# Nanobody design against a Chitinophaga saposin B-type domain-containing protein

Target, a saposin B-type domain-containing protein from Chitinophaga (possibly a single domain of it): MEITFHILLHLKTMDGHENFGKFCMGHDREAAESIFHQLKGNSNVTDQCGLCLEFIEMHDNLPYNIRLMSCTLDQLAENVKIITKETFKRFAV

Starting nanobody, numbered sequentially along the chain: QVQLVESGGALVQPGGSLRLSCAASGFTVRLSVMRWYRQAPGKEREWVAGMTPFTGETSYEDSVKGRFTISRDDARNTVYLQMNSLKPEDTAVYYCNVVRDDEYWGQGTQVTVSS

All structures and binding outcomes here are computed predictions, and experiments might show something different.

## Step 1: Phe54→Trp, Thr55→Ile and Asp101→Leu

The calculation strongly disfavored Phe54→Trp and Thr55→Ile in CDR2 combined with Asp101→Leu in CDR3. In the starting design, which remained the reference, Phe54 lay against the target's His10, His17, Cys49, Cys52 and Leu68, while Thr55 and Asp101 only grazed the surface. The variant had no reliable binding pose. Tryptophan may have been too bulky for that site, but the three effects could not be separated.

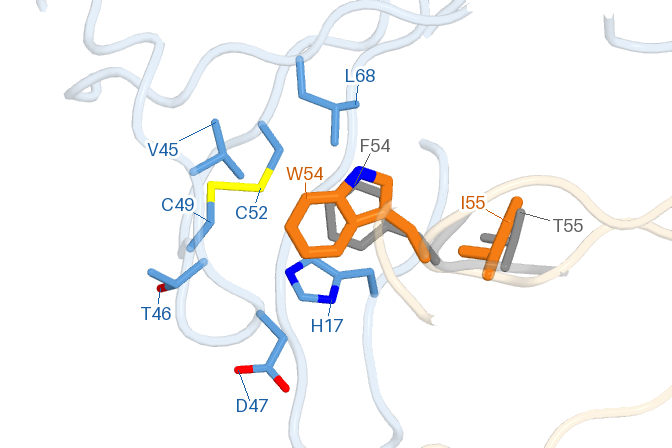
Phe54→Trp and Thr55→Ile are shown with old side chains in gray, new ones in orange and target residues, including His17, Cys49, Cys52 and Leu68, in blue. Here and below, any dashes link polar atoms that lie close in one sampled model; the discussion ignores those that don't recur across predictions.

## Step 2: Thr52→Ala

Thr52→Ala in CDR2 was disfavored by the calculation. Threonine had rested on the target's Pro63, which alanine hardly reached. Binder Phe54 also lost its packing on target Cys49, and binder Ser59 its packing on target Asn61. The branched side chain probably helped seat the loop, and it was retained.

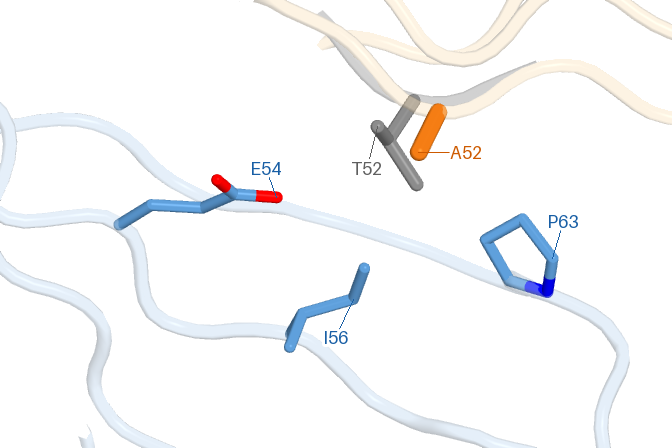
Thr52→Ala is shown with target Glu54, Ile56 and Pro63.

## Step 3: Met51→Tyr

The calculation also went against Met51→Tyr in CDR2. Methionine had only brushed the target's Pro63, and tyrosine made no consistent target contact. Binder Arg100 gained packing on target Leu68, but binder Pro53 and Phe54 lost theirs on target Glu54 and Cys49, respectively. The effect was probably indirect, through the shape of CDR2, and the reference stood.

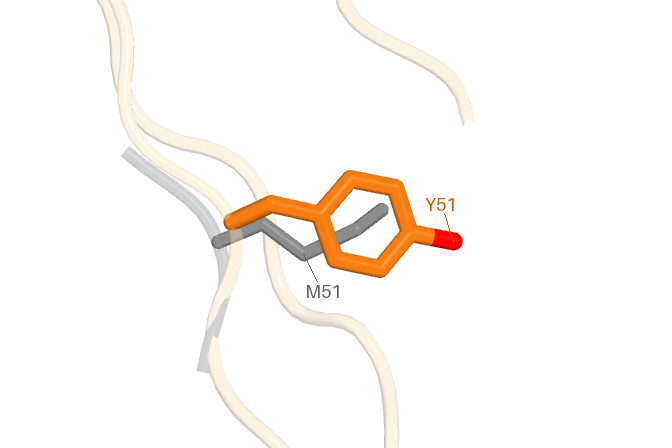
Met51→Tyr is shown with no target residue near enough to be drawn.

## Step 4: Arg100→Ile

Arg100→Ile in CDR3 was disfavored and was not kept. Arginine had formed a hydrogen bond to the backbone of target Val45, whereas the shorter, nonpolar isoleucine merely skimmed target Asn65. New packing between binder Thr55 and target Glu18 apparently did not make up for the loss of arginine's reach and hydrogen-bond donors.

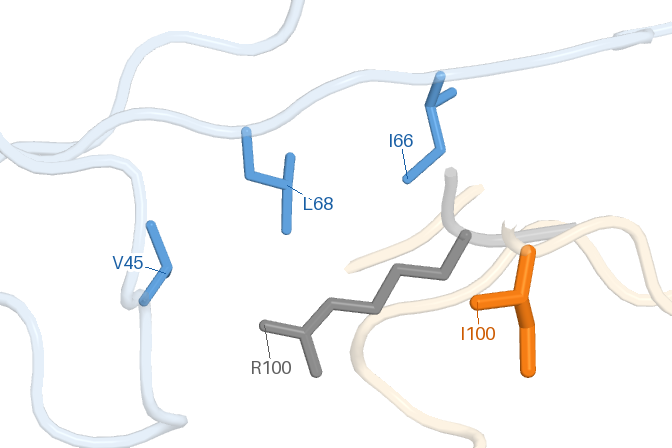
Arg100→Ile is shown with target Val45, Ile66 and Leu68.

## Step 5: Val33→Thr

Val33→Thr in CDR1 was heavily disfavored by the calculation, so valine stayed. It had packed against the target's Pro63 and Ile66, and with threonine the complex could not be modelled with confidence. The two side chains have nearly the same shape, which suggested that the cost came from placing a hydroxyl against a nonpolar surface.

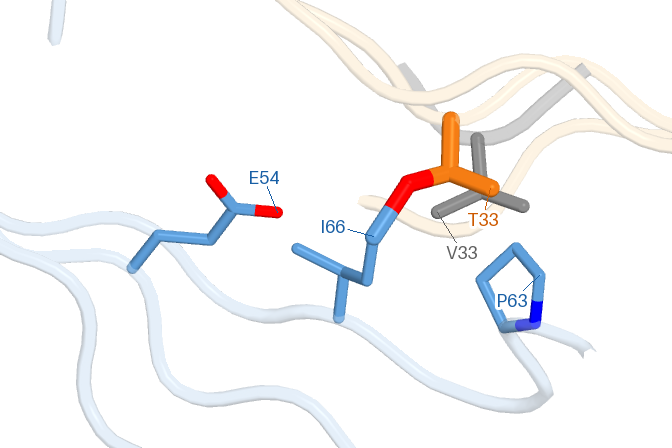
Val33→Thr is shown with target Glu54, Pro63 and Ile66.

## Step 6: Thr55→Gln

The calculation favored Thr55→Gln in CDR2, and this variant became the reference. Threonine had sat at the fringe of target His10, His17 and Asn19, whereas glutamine hydrogen-bonded to the His17 backbone. Binder Arg30 also gained packing on His17, although binder Phe54 lost contact with target Cys49. The longer side chain likely carried a polar group to a partner that threonine could not engage.

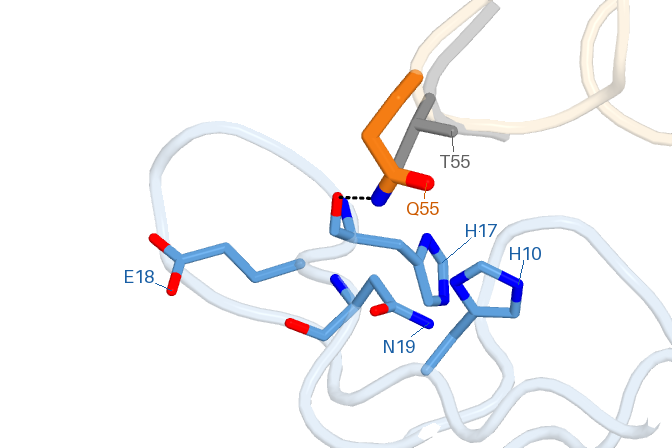
Thr55→Gln is shown with target His10, His17, Glu18 and Asn19.

## Step 7: Phe54→Leu

Phe54→Leu in CDR2 was disfavored by a wide margin and was discarded. Leucine kept the contacts with target His10, His17 and Cys52 but missed Leu68. Binder Gln55 moved its hydrogen bond from the backbone of target His17 to that of Asn19, and a main-chain hydrogen bond between binder Asp101 and target Ile66 disappeared. Hydrophobicity alone seemed insufficient here without the length and flat face of the ring.

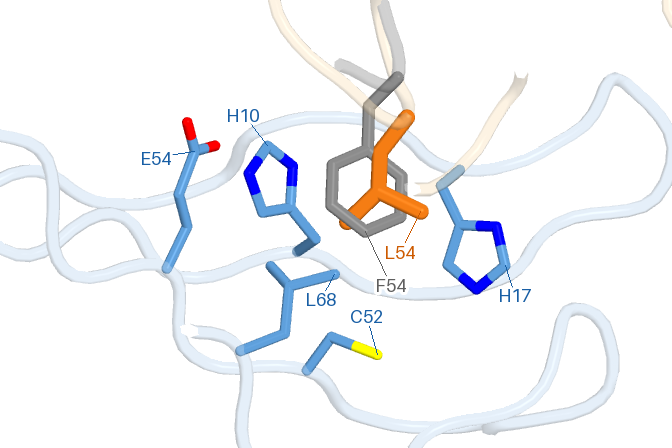
Phe54→Leu is shown with target His10, His17, Cys52 and Leu68.

## Step 8: Leu31→His

The calculation weighed heavily against Leu31→His in CDR1, leaving the reference unchanged. Leucine had nestled against Thr46 and Asp47 in a target loop and Leu68 on a target strand. The histidine variant yielded no dependable pose. A flat, polar imidazole was probably a poor replacement for the aliphatic side chain bridging these two elements.

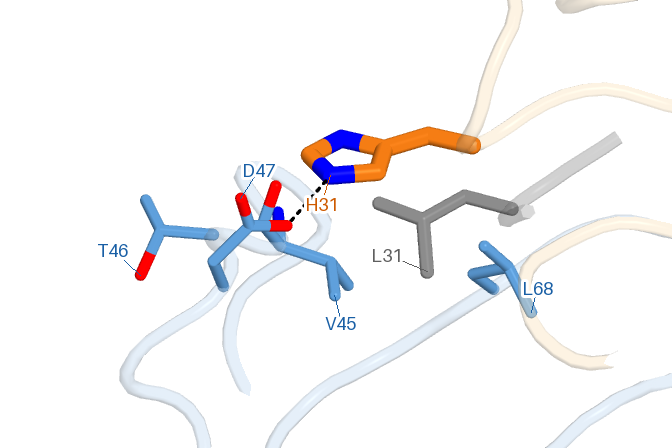
Leu31→His is shown with target Val45, Thr46, Asp47 and Leu68.

## Step 9: Met51→Ser

Met51→Ser in CDR2 was disfavored, and methionine was again retained. Serine lacked even methionine's marginal contact with target Pro63. Binder Arg30 lost its packing on target His17, binder Gln55 its hydrogen bond to the same residue, and binder Asp101 its main-chain bond to target Ile66. With both a larger and a smaller replacement faring worse, methionine appeared to support the binding loops from within the nanobody.

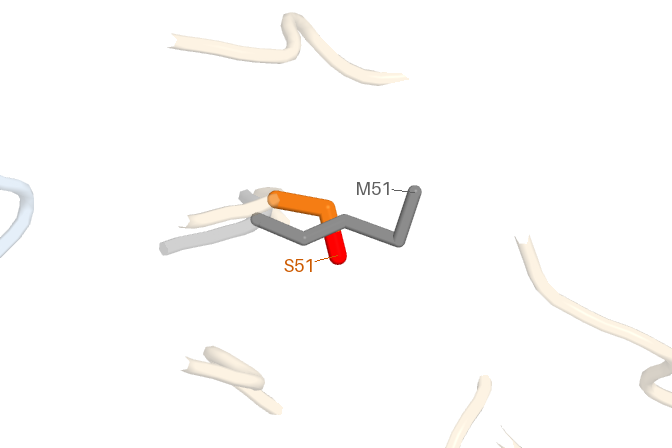
Met51→Ser is shown with no target residue within drawing range.

## Step 10: Phe54→Glu

Phe54→Glu in CDR2 was strongly disfavored by the calculation and was dropped. The phenyl ring had covered target His10, His17, Cys52 and Leu68, and without it no credible pose emerged. Glutamate would have removed the aromatic surface and put a negative charge near the target's own Glu54, and either change could have contributed.

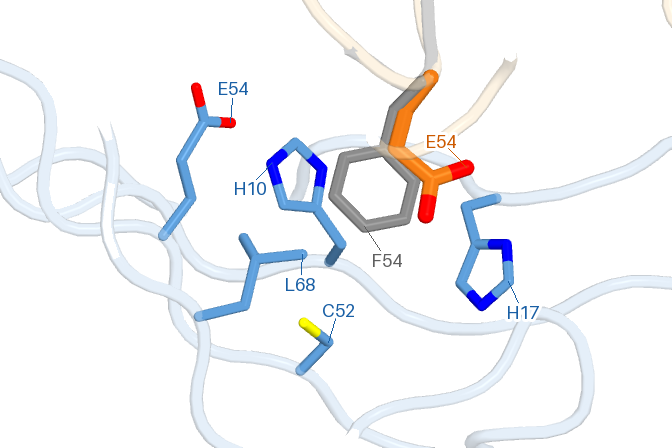
Phe54→Glu is shown with the variant overlaid on the earlier design's pose, beside target His10, His17, Cys52, Glu54 and Leu68.

## Step 11: Val33→Ile

Val33→Ile in CDR1 was strongly favored by the calculation and joined Gln55 in the new reference. Isoleucine preserved valine's packing on target Pro63 and Ile66 and extended it to Asn65. Binder Phe54 also came into contact with target Glu54. Taken with the threonine result, this suggested a nonpolar site with room for one more carbon.

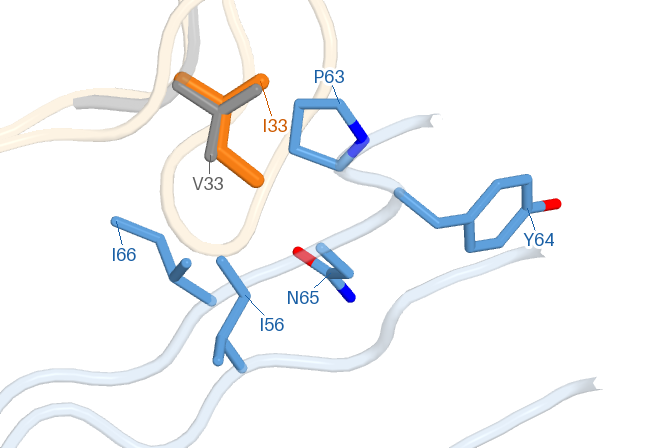
Val33→Ile is shown with target Pro63, Tyr64, Asn65 and Ile66.

## Step 12: Ile33→Arg, Pro53→Arg and Ser59→Tyr

Ile33→Arg in CDR1, together with Pro53→Arg and Ser59→Tyr in CDR2, was sharply disfavored, and none was kept. Ile33 had packed on target Pro63, Asn65 and Ile66, Pro53 on target Glu54 and Ile66, and Ser59 had hydrogen-bonded to the backbone of target Asn61. No trustworthy pose was obtained. Two long, charged side chains may have crowded the nonpolar patch around Ile66, though no single substitution could be blamed.

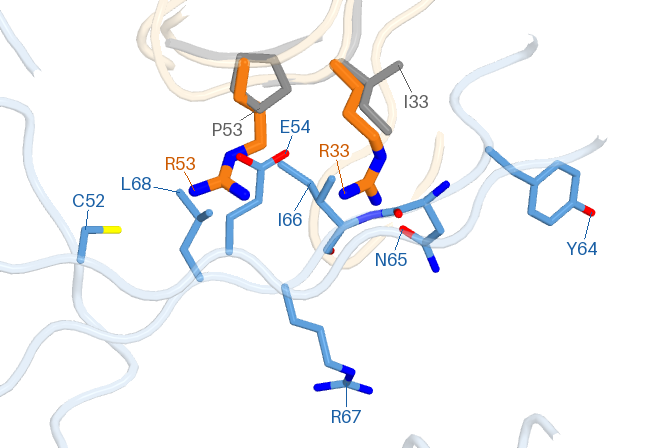
Ile33→Arg and Pro53→Arg are shown with the variant overlaid on the earlier design's pose, beside target Glu54, Asn65, Ile66 and Arg67.

## Step 13: Ser32→Lys

The calculation strongly disfavored Ser32→Lys in CDR1, so the reference was retained. Both residues made only glancing contact with target Ile66, which did not explain the result. Elsewhere, binder Arg35 lost a hydrogen bond to the target Pro63 backbone, and binder Phe54 and Val99 lost packing on target Glu54 and Asn65, respectively. The long, charged lysine may have distorted the loop between Leu31 and Ile33.

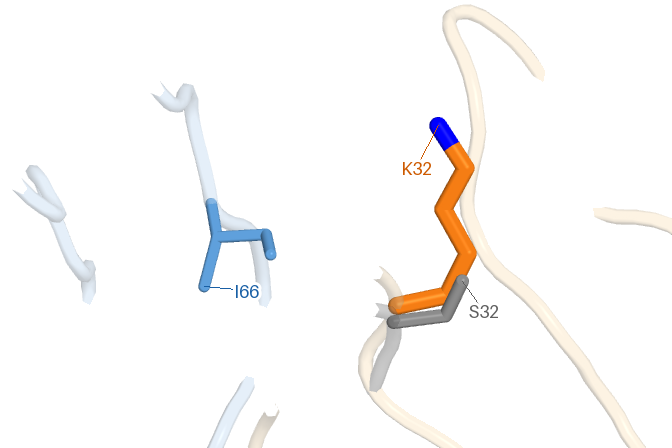
Ser32→Lys is shown with target Ile66.

## Step 14: Phe54→Arg

Phe54→Arg in CDR2 was heavily disfavored and was set aside. Arginine still packed on target His10 and His17, adding a hydrogen bond to His10 and a salt bridge to target Glu54, but it gave up the ring's contacts with Cys52 and Leu68. Binder Arg100 gained packing on Leu68, while binder Arg30 and Arg35 lost hydrogen bonds and binder Pro53 lost packing on Glu54. The new polar interactions apparently could not replace the fit of the phenyl ring.

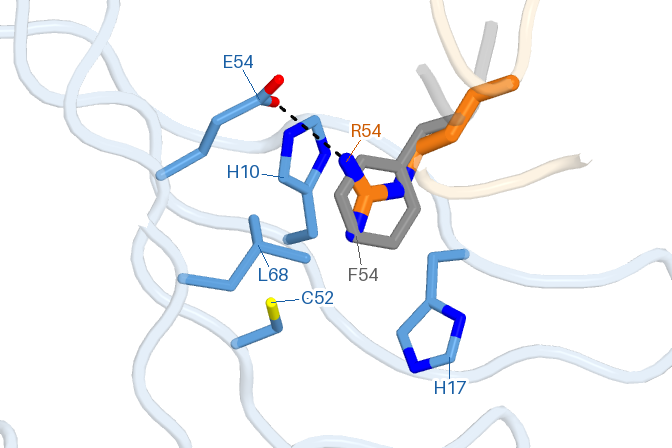
Phe54→Arg is shown with target His10, His17, Cys52, Glu54 and Leu68.

## Step 15: Arg30→Ser, Ser32→Ala and Val99→Ala

The calculation favored Arg30→Ser and Ser32→Ala in CDR1 combined with Val99→Ala in CDR3, and all three entered the reference. Arg30 had packed on and hydrogen-bonded to target His17 and formed a salt bridge with target Asp47, whereas serine only brushed Asp47. Ala32 still grazed target Ile66, and Ala99 kept valine's contact with target Asn65.

Binder Leu31 gained packing on target Val45, Gln55 a hydrogen bond to target His10, and Arg100 a backbone hydrogen bond to target Asn65. Binder Thr52 lost packing on target Pro63, as did binder Pro53 and Phe54 on target Glu54. Smaller side chains may have let the loops settle more comfortably, but the credit belonged to the set as a whole.

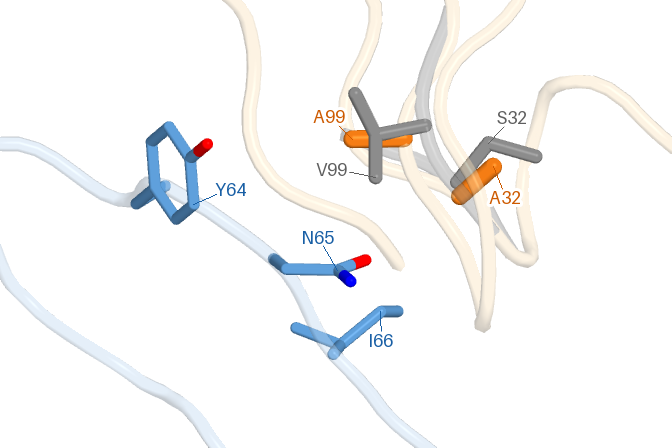
Val99→Ala and Ser32→Ala are shown with target Tyr64, Asn65 and Ile66.

## Step 16: Leu31→Trp, Phe54→Ser and Asp102→Phe

Leu31→Trp in CDR1, Phe54→Ser in CDR2 and Asp102→Phe in CDR3 were together strongly disfavored, and the reference stood. Leu31 had packed on target Val45, Thr46, Asp47 and Leu68, and Phe54 on target His10, His17, Cys52 and Leu68, while Asp102 had scarcely met target Asn65. The variant could not be placed reliably. Changing both residues flanking Leu68 was a plausible cause, although the individual effects remained unresolved.

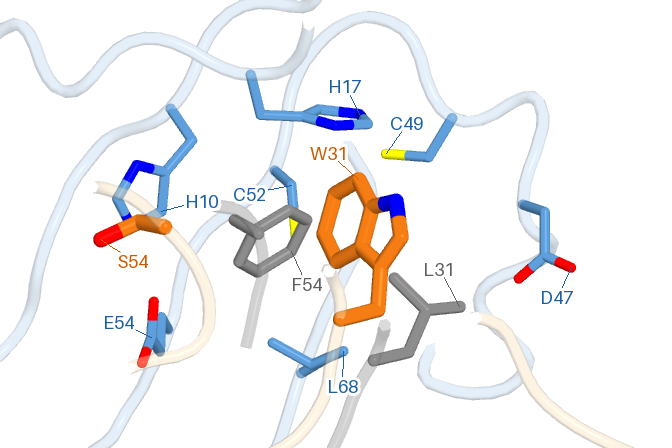
Leu31→Trp and Phe54→Ser are shown with target His10, His17, Asp47, Cys52 and Leu68.

## The best design and what the predictions favor

The best design came from step 15 and carried Arg30→Ser, Ser32→Ala, Val33→Ile, Thr55→Gln and Val99→Ala. The calculation strongly favored it over the starting nanobody and modelled its interface with confidence.

Final nanobody: QVQLVESGGALVQPGGSLRLSCAASGFTVSLAIMRWYRQAPGKEREWVAGMTPFQGETSYEDSVKGRFTISRDDARNTVYLQMNSLKPEDTAVYYCNVARDDEYWGQGTQVTVSS

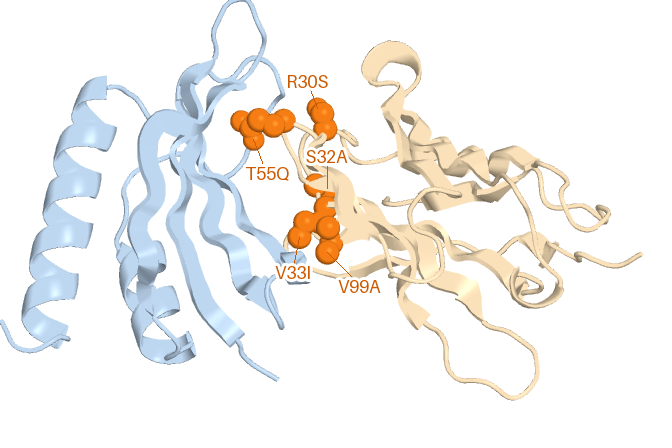
The final complex is shown with the target in pale blue, the binder in pale orange and side chains that differ from the start as orange spheres.

The predictions favored three hydrophobic binder anchors on the target's strands and an adjoining loop. Phe54 covered target His10, His17, Cys52 and Leu68, and every tested alternative was strongly disfavored, including leucine, glutamate and arginine individually. Leu31 spanned target Val45 to Asp47 and Leu68, where histidine fared poorly. Ile33 lay along target Pro63 to Ile66, a site that preferred isoleucine to valine and valine to threonine. Binder Trp47 and Pro53 added packing on target Leu62 and Ile66, respectively.

Around these anchors, the predicted hydrogen bonds largely involved the target's backbone. Binder Gln55 reached the His17 main chain as well as His10, and binder Arg35 reached the Pro63 and Tyr64 main chain. Binder Arg100 and Asp101 formed backbone hydrogen bonds with target Asn65, and Asp101 also paired with the Ile66 backbone. Arginine, which ended up packed on target Ile66 and Leu68, was preferred to isoleucine at position 100.

The predictions also favored keeping the binder's Met51 and Thr52 and, as a group, small residues at positions 30, 32 and 99. They argued against lysine at position 32, polar or charged groups at the hydrophobic anchors, and trading the packing of Phe54 for a salt bridge.